The target was an HPr domain-containing protein from Collinsella, and the sequence used here may represent just one domain of it. The site lay across helices and their neighboring loops, and the binder was a nanobody (VHH) of 119 residues.

Target sequence: MWDGGAPVTYNNYHVAGFAGRMCDAAGGDMVEFTKTIKDPLGLHARPVALLYDIIAKHRSDVSVSIGDRHTDGRDVMGLMALYGECGEDIIFRVSGVDEASCVTSIRNLSL

Starting nanobody: QVQLVESGGGLVQAGGSLRLSCTASGRTDGIYAMAWFRQAPGKEREFLATVWWSSGETYYMDSVKGRFTISRDKGKNTVYLQMDSLKPEDTAVYYCTALKKGSRPEFYWGQGTQVTVSS

Backbone model:
Amino acid sequence: MWDGGAPVTYNNYHVAGFAGRMCDAAGGDMVEFTKTIKDPLGLHARPVALLYDIIAKHRSDVSVSIGDRHTDGRDVMGLMALYGECGEDIIFRVSGVDEASCVTSIRNLSL
Amino acid sequence: QVQLVESGGGLVQAGGSLRLSCTASGRTDGIYAMAWFRQAPGKEREFLATVWWSSGETYYMDSVKGRFTISRDKGKNTVYLQMDSLKPEDTAVYYCTALKKGSRPEFYWGQGTQVTVSS
């Protein structure tokens, strides 16, 4: 029997392995913005999958946070694990060659 | 701990159908969602479809929309993937995963089941 052979935890090395320190005050080409969840059912499977589809179609790196919970936007199970509820604020941090298009697409998504 | 066991894979002709099953056992209280992924040789693991455990709400990636159907049976702790109109490009190892809600999110993966679609 084994219980630790498969990945069983939130995969935070995706965050650490891409851009180094995310929270440093380094200036740059990162766009940060917030959306408030308005869907009475919260960040349920449909909005999560739609958000994932947007991010997967872009080349930009996207970090997604609610409170102290965070994930790589290309981690669909991580997005579900944010457990977003109606009224909570989602913080997006977007950086990449197509960040303007990516930001616009995420802003237009109804959450 | 949650154990996931996939079944239903195999060899099928193009245009054919297969139904995959994945049964969760162990400490299954708090399962929040289950999903199917696949990985073809030399490619990254690809998300296909998910179902919220409580509501039954589903979502599909465009690559499988209209051909694959995810469903669940809460009484059996089982998620299914009905795969129709199979193409050689669907050849991959198919993985079931579960997200268990808790103070720290826990992700569980099955061992995978091989699906091979011949022309």
């Amino acid at each position: 029997m084994w219980d630790g052979g498969a990945p069983v935890t939130y995969n935070n090395y995706h965050v650490a392995g891409f851009a180094g320190r995310m929270c440093d005050a380094a200036g740059g080409d990162m766009v940060e913005f917030t959306k408030t969840i308005k869907d009475p059912l919260g960040l349920h499977a449909r909005p999560v999958a739609l958000l994932y589809d947007i991010i997967a179609k872009h080349r930009s790196d996207v970090s997604v946070s609610i409170g102290d919970r965070h994930t790589d936007g290309r981690d669909v199970m991580g997005l579900m694990a944010l457990y977003g509820e109606c009224g909570e604020d989602i913080i997006f941090r977007v950086s990449g060659v197509d960040e303007a298009s990516c930001v616009t697409s995420i802003r237009n998504l109804s959450l | 701990q949650v154990q996931l066991v996939e079944s239903g894979g195999g060899l099928v002709q193009a245009g054919g159908s297969l139904r995959l099953s994945c049964t969760a056992s162990g400490r299954t209280d708090g399962i929040y969602a289950m999903a199917w992924f696949r990985q073809a040789p030399g490619k990254e693991r690809e998300f296909l479809a998910t179902v919220w455990w409580s509501s039954g709400e589903t979502y599909y990636m465009d690559s499988v929309k209209g051909r694959f159907t995810i469903s669940r049976d809460k009484g059996k702790n089982t998620v299914y993937l009905q795969m129709d109109s199979l193409k050689p490009e669907d050849t991959a190892v198919y993985y079931c995963t579960a997200l268990k809600k808790g103070s720290r999110p826990e992700f569980y993966w099955g061992q995978g089941t091989q699906v091979t679609v011949s022309s």

All structures and outcomes here came from computation, and no affinity was measured. Residues are numbered sequentially along each chain, without an antibody numbering scheme.

In the starting model, the target's helical Val76, Met77, Met80 and Ala81 formed a hydrophobic patch, covered by the nanobody's framework and its CDR1 and CDR3 loops, with target Tyr83 alongside. CDR2 lay against the target's Leu43, His44, Ala45, Arg46 and Ala49. Each variant was made by editing the running best, initially this nanobody, and was compared with it.

As a result of Ala33Phe and Lys101Leu, predicted affinity toward the target fell. Ala33 in CDR1 had rested on target Met80, and Lys101 in CDR3 on target Tyr83. The variant could not be placed reliably, so its contacts were unknown. A phenyl ring may have been too large for the alanine's space, but neither edit was tested alone.

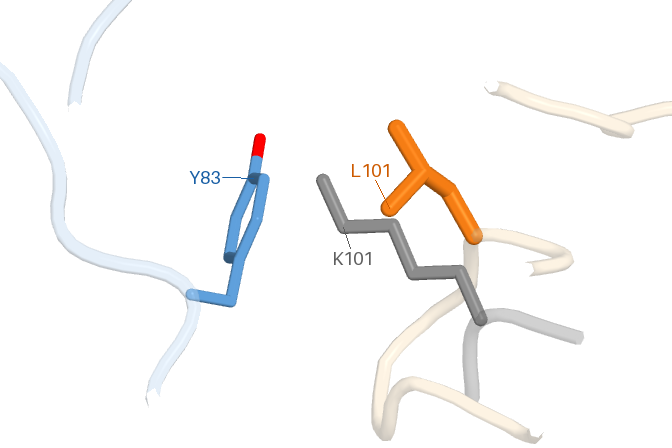
Lys101Leu is shown beside target Tyr83, with the old side chain in gray, the new one in orange and the target in blue. Dashes in these pictures mark polar contacts in a single prediction; some don't hold up in repeat predictions, and the text doesn't count them.

Binding-wise, the Tyr32Val and Trp52Met variant was predicted to be severely impaired. Tyr32 in CDR1 had covered target Met80 and Tyr83, while Trp52 in CDR2 had lain along target Leu43, His44 and Ala45. No trustworthy pose emerged. Removing both broad aromatic surfaces may have cost too much packing, although the share of each was unclear.

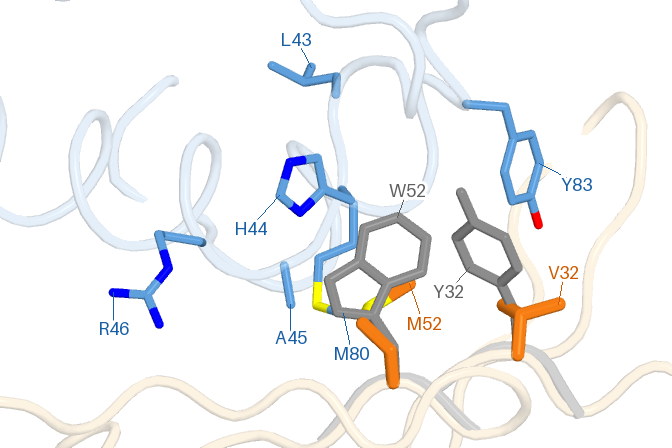
Trp52Met and Tyr32Val are laid onto the earlier pose, near target Leu43, His44, Ala45, Met80 and Tyr83.

In silico, the affinity of the Ala98Tyr and Leu99Gln variant declined steeply relative to the running best. In CDR3, Ala98 had made no lasting target contact, whereas Leu99 had sat among target Met77, Met80 and Ala81. The new placement was again uncertain. A polar amide would be costly to bury on that patch, and the tyrosine could also have disturbed the loop's base.

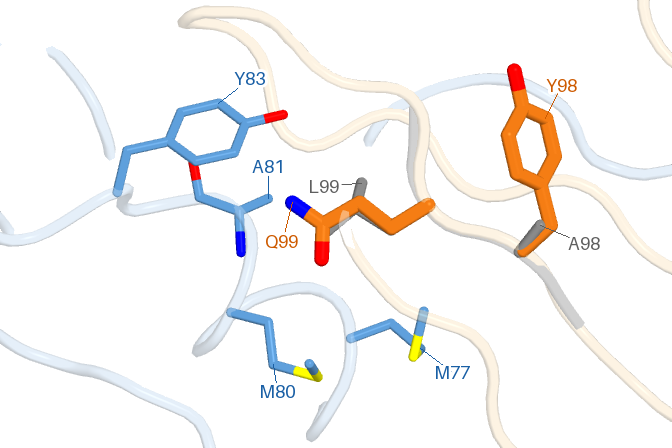
Leu99Gln and Ala98Tyr are overlaid on the earlier pose, with target Met77, Met80, Ala81 and Tyr83.

Modeling suggested that, upon Gly102Arg, the binder retained about the same affinity. Glycine and arginine alike only grazed target Tyr83, so this CDR3 position probably left the long, charged side chain in solvent. The edit was not kept.

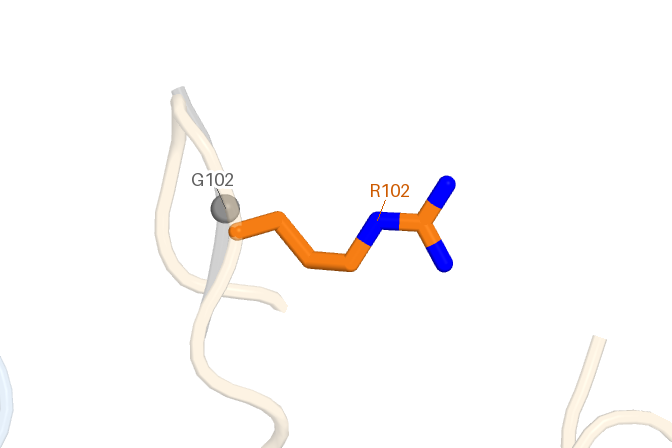
Gly102Arg is shown with no target residue near enough to draw.

With Phe107Leu, the complex was expected to form more readily. Phe107 in CDR3 had leaned on target Met77 and Ala81. In a shifted pose, Leu107 still met target Met77, reached target Tyr10 and formed a backbone-to-backbone hydrogen bond with target Val8, although binder Glu57 lost its salt bridge to target Arg46. Since either residue offers the same backbone, the smaller side chain presumably helped by letting the chains approach differently. This variant became the running best.

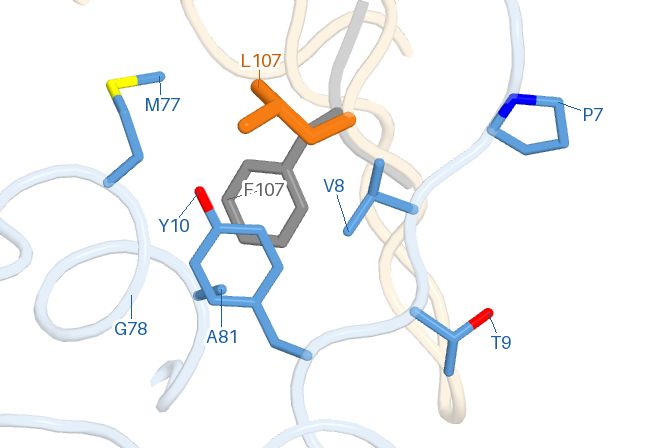
Phe107Leu is shown among target Val8, Tyr10, Met77 and Ala81.

As a result of Tyr59Ala, computed affinity was neither appreciably gained nor lost. Tyr59 in CDR2 had touched target Ala49 and hydrogen-bonded to target Asp53, while the alanine met target Ala45. Elsewhere, binder Arg45 gained contact with target Met1, and binder Thr50 with target Met80. Either the tyrosine contributed little or these gains offset its removal. The edit was set aside.

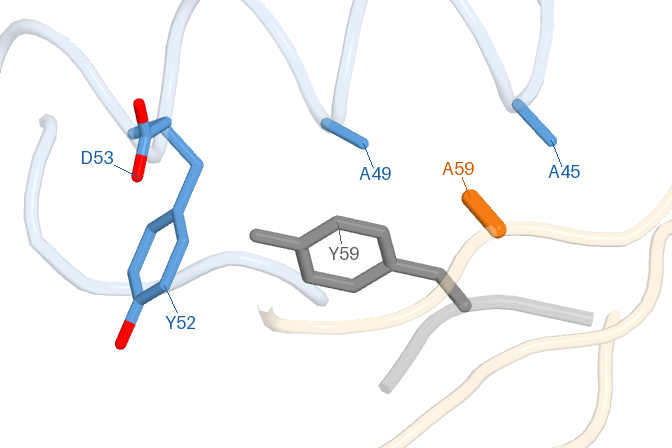
Tyr59Ala is shown with target Ala45, Ala49, Tyr52 and Asp53.

In predicted binding, the Thr50Ile and Trp52Ile variant was greatly improved. In CDR2, Thr50 had only brushed target Met80, but Ile50 pressed against both that residue and target Met77. Ile52 kept the tryptophan's contact with target Ala45 and gave up target Met80. Binder Phe37 also reached target Val76, while binder Glu57 gained packing against target His44 and a hydrogen bond to the backbone of target Ala45. A more hydrophobic residue at 50 and a smaller one at 52 may have seated the loop more closely, though their effects were not separated. Both edits were carried forward.

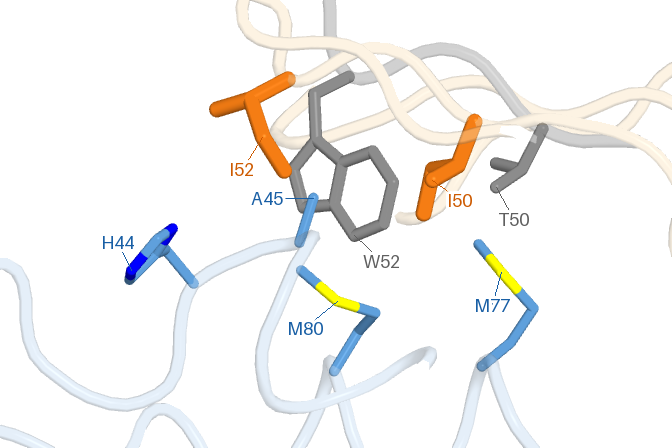
Trp52Ile and Thr50Ile are shown against target His44, Ala45, Met77 and Met80.

In silico, the affinity of the Leu99Tyr and Pro105Val variant dropped far below that of the running best. Leu99 had nestled among target Tyr10, Met77, Met80 and Ala81. Pro105, also in CDR3, had contacted target Tyr10, Asn11, Ala81 and Tyr83, with a main-chain hydrogen bond to that Tyr10. The variant had no dependable pose. Crowding by the tyrosine, loss of proline's rigidity, or both could have been responsible.

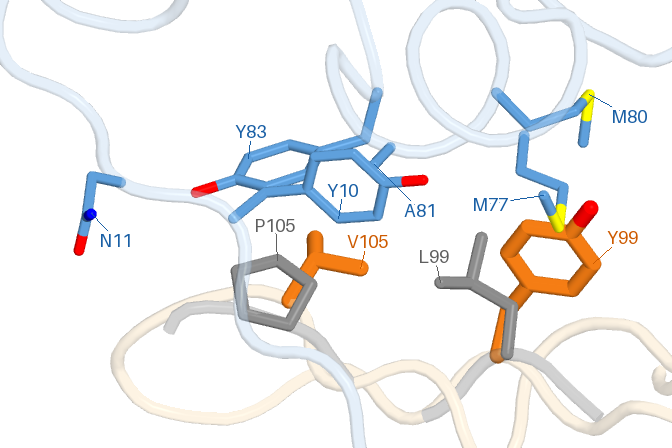
Pro105Val and Leu99Tyr are shown with target Tyr10, Asn11, Met77, Met80, Ala81 and Tyr83.

Modeling suggested that, upon Leu107Phe, the binder lost affinity. The pose shifted, and the restored ring lay on target Met77, Gly78 and Ala81, without the leucine's links to target Val8 and Tyr10. Binder Ile50 and Leu99 both lost target Met77, and Leu99 also lost target Tyr10. This reversal supported the preference for leucine in a second sequence background.

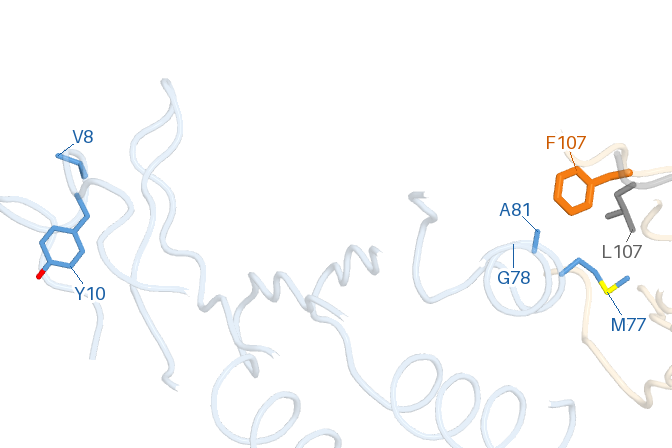
Leu107Phe is shown near target Val8, Tyr10, Met77, Gly78 and Ala81.

With Ser103Pro, the complex was predicted to form about as readily as before. Ser103 in CDR3 had scarcely reached target Tyr13, and the proline made no consistent contact. Like its neighbor at 102, this position seemed peripheral, and the serine stayed.

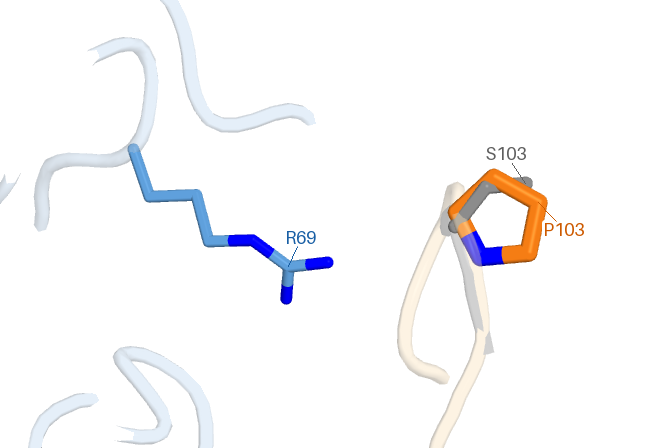
Ser103Pro is shown with target Arg69.

As a result of Ile50Phe and Leu107Tyr, much predicted affinity was lost. In an altered pose, Phe50 spread over target Ala45, Ala49, Val76 and Met80 but left target Met77. Tyr107 kept only target Met77, losing target Val8 and Tyr10. Binder Glu57 also lost its hold on target His44 and the backbone of target Ala45. One or both rings may have pushed the binder out of register, a reminder that wider contact at one residue can accompany a poorer interface overall.

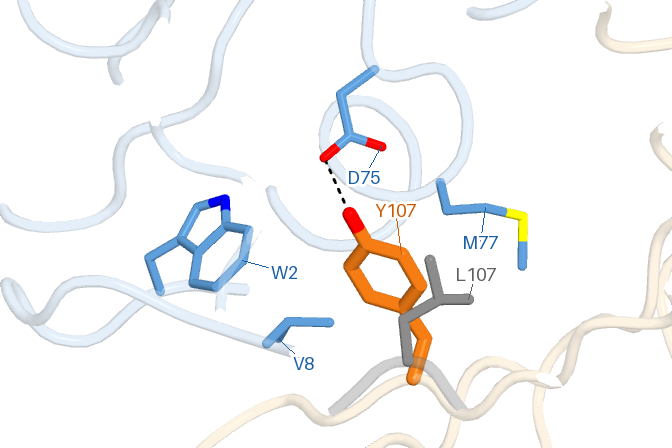
Leu107Tyr is shown with the old binder laid onto the new pose, beside target Trp2, Val8, Asp75 and Met77.

Binding-wise, the Glu57His variant was modeled as impaired. Glu57 in CDR2 had lain against target His44 and Ala45, hydrogen-bonding to that histidine and to the backbone of target Ala45 and Arg46. His57 held no stable contact. Backbone NH groups at the start of a helix are good partners for a carboxylate, and an imidazole probably could not fill that role.

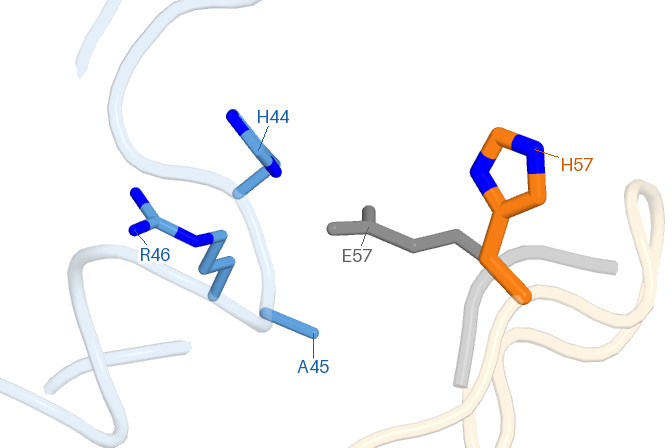
Glu57His is shown beside target His44, Ala45 and Arg46.

In silico, the Glu57Asp variant's affinity declined sharply relative to the running best. Asp57 sustained none of the glutamate's contacts, and binder Pro105 lost its packing against target Tyr10. Aspartate keeps the charge but is one methylene shorter, so reach appeared to matter. The contacts did not clearly explain why it fared worse than histidine.

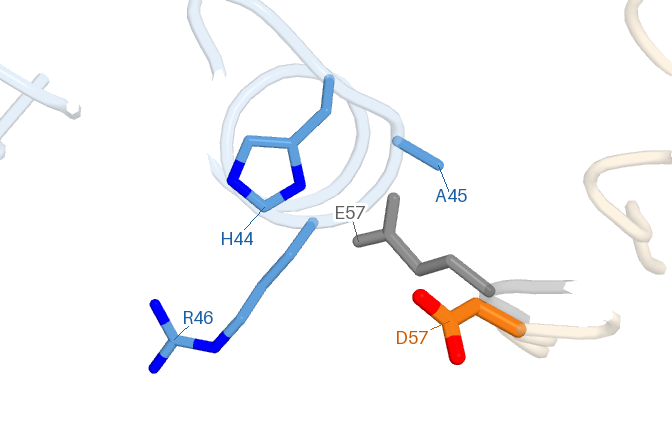
Glu57Asp is shown beside target His44, Ala45 and Arg46.

Modeling suggested that, upon Ala33Pro and Tyr59Ala, the binder gained affinity. Ala33 had by then no persistent contact, whereas Pro33 sat on target Met77 and Met80. Tyr59 had rested on target Arg46 and Ala49, which Ala59 merely skimmed. In the framework, binder Met61 reached target Ala49, and binder Asp62 formed a salt bridge with target Lys57 while nearing the like-charged target Asp53. Binder Ile50 and Leu99 lost target Met77. The earlier neutral result for Tyr59Ala hinted that proline's compact, nonpolar ring helped, but the background had changed, so the credit stayed with the pair. Both edits entered the running best.

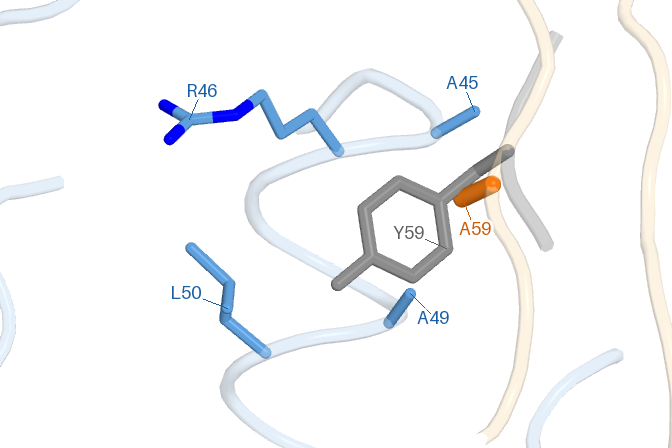
Tyr59Ala is shown with target Ala45, Arg46, Ala49 and Leu50.

With Glu57Val and Lys101Ile, the complex was expected to form much less readily. Valine, whose side chain cannot hydrogen-bond, replaced the glutamate's network with a glancing touch on target Arg46. Ile101 met target Tyr83 as the lysine had, though binder Pro105 lost that contact. The single edits at 57 made the missing glutamate the likelier cause, without clearing Lys101Ile.

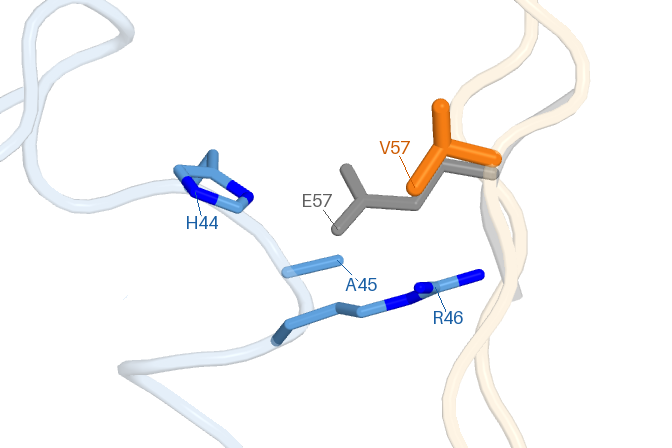
Glu57Val is shown near target His44, Ala45 and Arg46.

As a result of Ile52Thr and Glu57Tyr, computed affinity fell a long way. Ile52 had packed against target Ala45, but Thr52 only lightly touched target Ala45 and Met80. Tyr57 lay on target Leu41 and His44 without the glutamate's hydrogen bonds, and binder Pro33 lost target Met77. Aromatic packing apparently could not replace the polar network, and looser contact at 52 may have added to the cost.

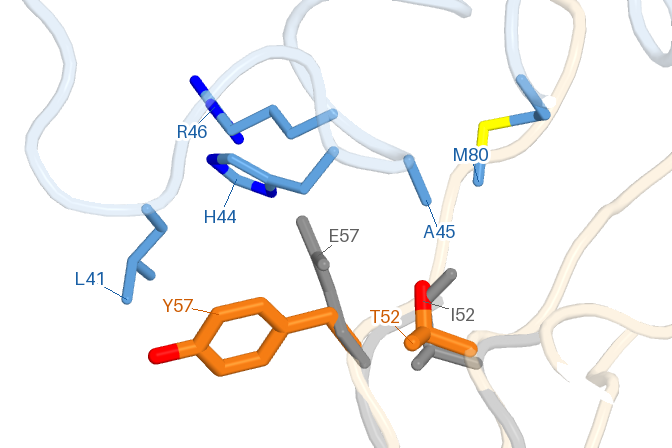
Glu57Tyr and Ile52Thr are shown with target Leu41, His44, Ala45, Arg46 and Met80.

In predicted binding, the Ile52Phe variant was badly impaired. The ring kept the isoleucine's contact with target Ala45 and added target His44 and Met80. However, binder Pro33 lost target Met77, and the binder's framework Tyr95 lost target Trp2. The bulkier residue may have wedged other parts of the interface apart, a reading consistent with the gain seen when tryptophan was replaced alongside Thr50Ile.

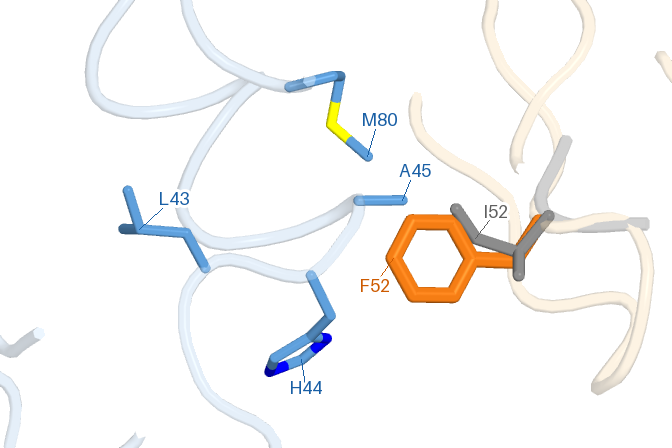
Ile52Phe is shown among target Leu43, His44, Ala45 and Met80.

The best design overall carried Ala33Pro, Thr50Ile, Trp52Ile, Tyr59Ala and Phe107Leu. It was predicted to bind far better than the starting nanobody, and its interface was modeled with confidence.

Final nanobody: QVQLVESGGGLVQAGGSLRLSCTASGRTDGIYPMAWFRQAPGKEREFLAIVIWSSGETAYMDSVKGRFTISRDKGKNTVYLQMDSLKPEDTAVYYCTALKKGSRPELYWGQGTQVTVSS

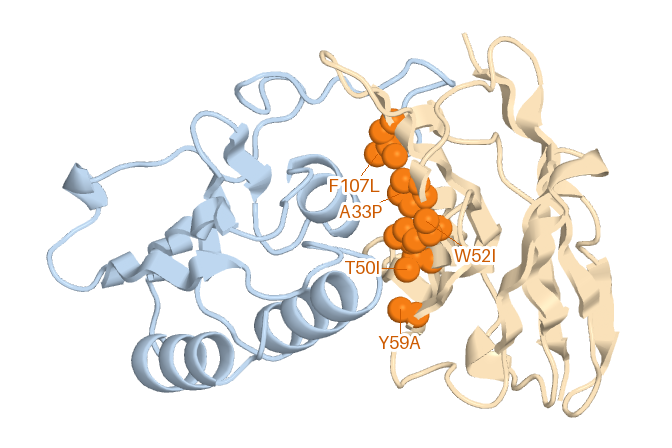
The whole final complex is shown with the target in pale blue, the binder in pale orange and the side chains that differ from the start as orange spheres.

Taken together, the predictions favored compact, nonpolar side chains over the target's hydrophobic patch. Binder Pro33, Ile50 and Leu99 gathered around target Met80, supported by binder Tyr32 and by framework Phe37 and Phe47 at target Val76. On one flank they favored leucine at binder position 107, whose backbone paired with target Val8 while that of binder Pro105 paired with target Tyr10. On the other they favored isoleucine at binder position 52 and glutamate at 57, long enough to reach target His44 and the adjoining backbone. Single edits directly supported the choices at 52, 57 and 107, while the rest relied on paired edits or modeled contacts.

Binder positions 59, 102 and 103 tolerated the changes tried. The predictions argued against aromatic rings at 52 and 107 and against every replacement tried for Glu57, even aspartate. Less certainly, because those edits came in pairs, they also argued against aromatic rings at 33, 50 and 99, a polar residue at 99, and giving up Tyr32 or Pro105.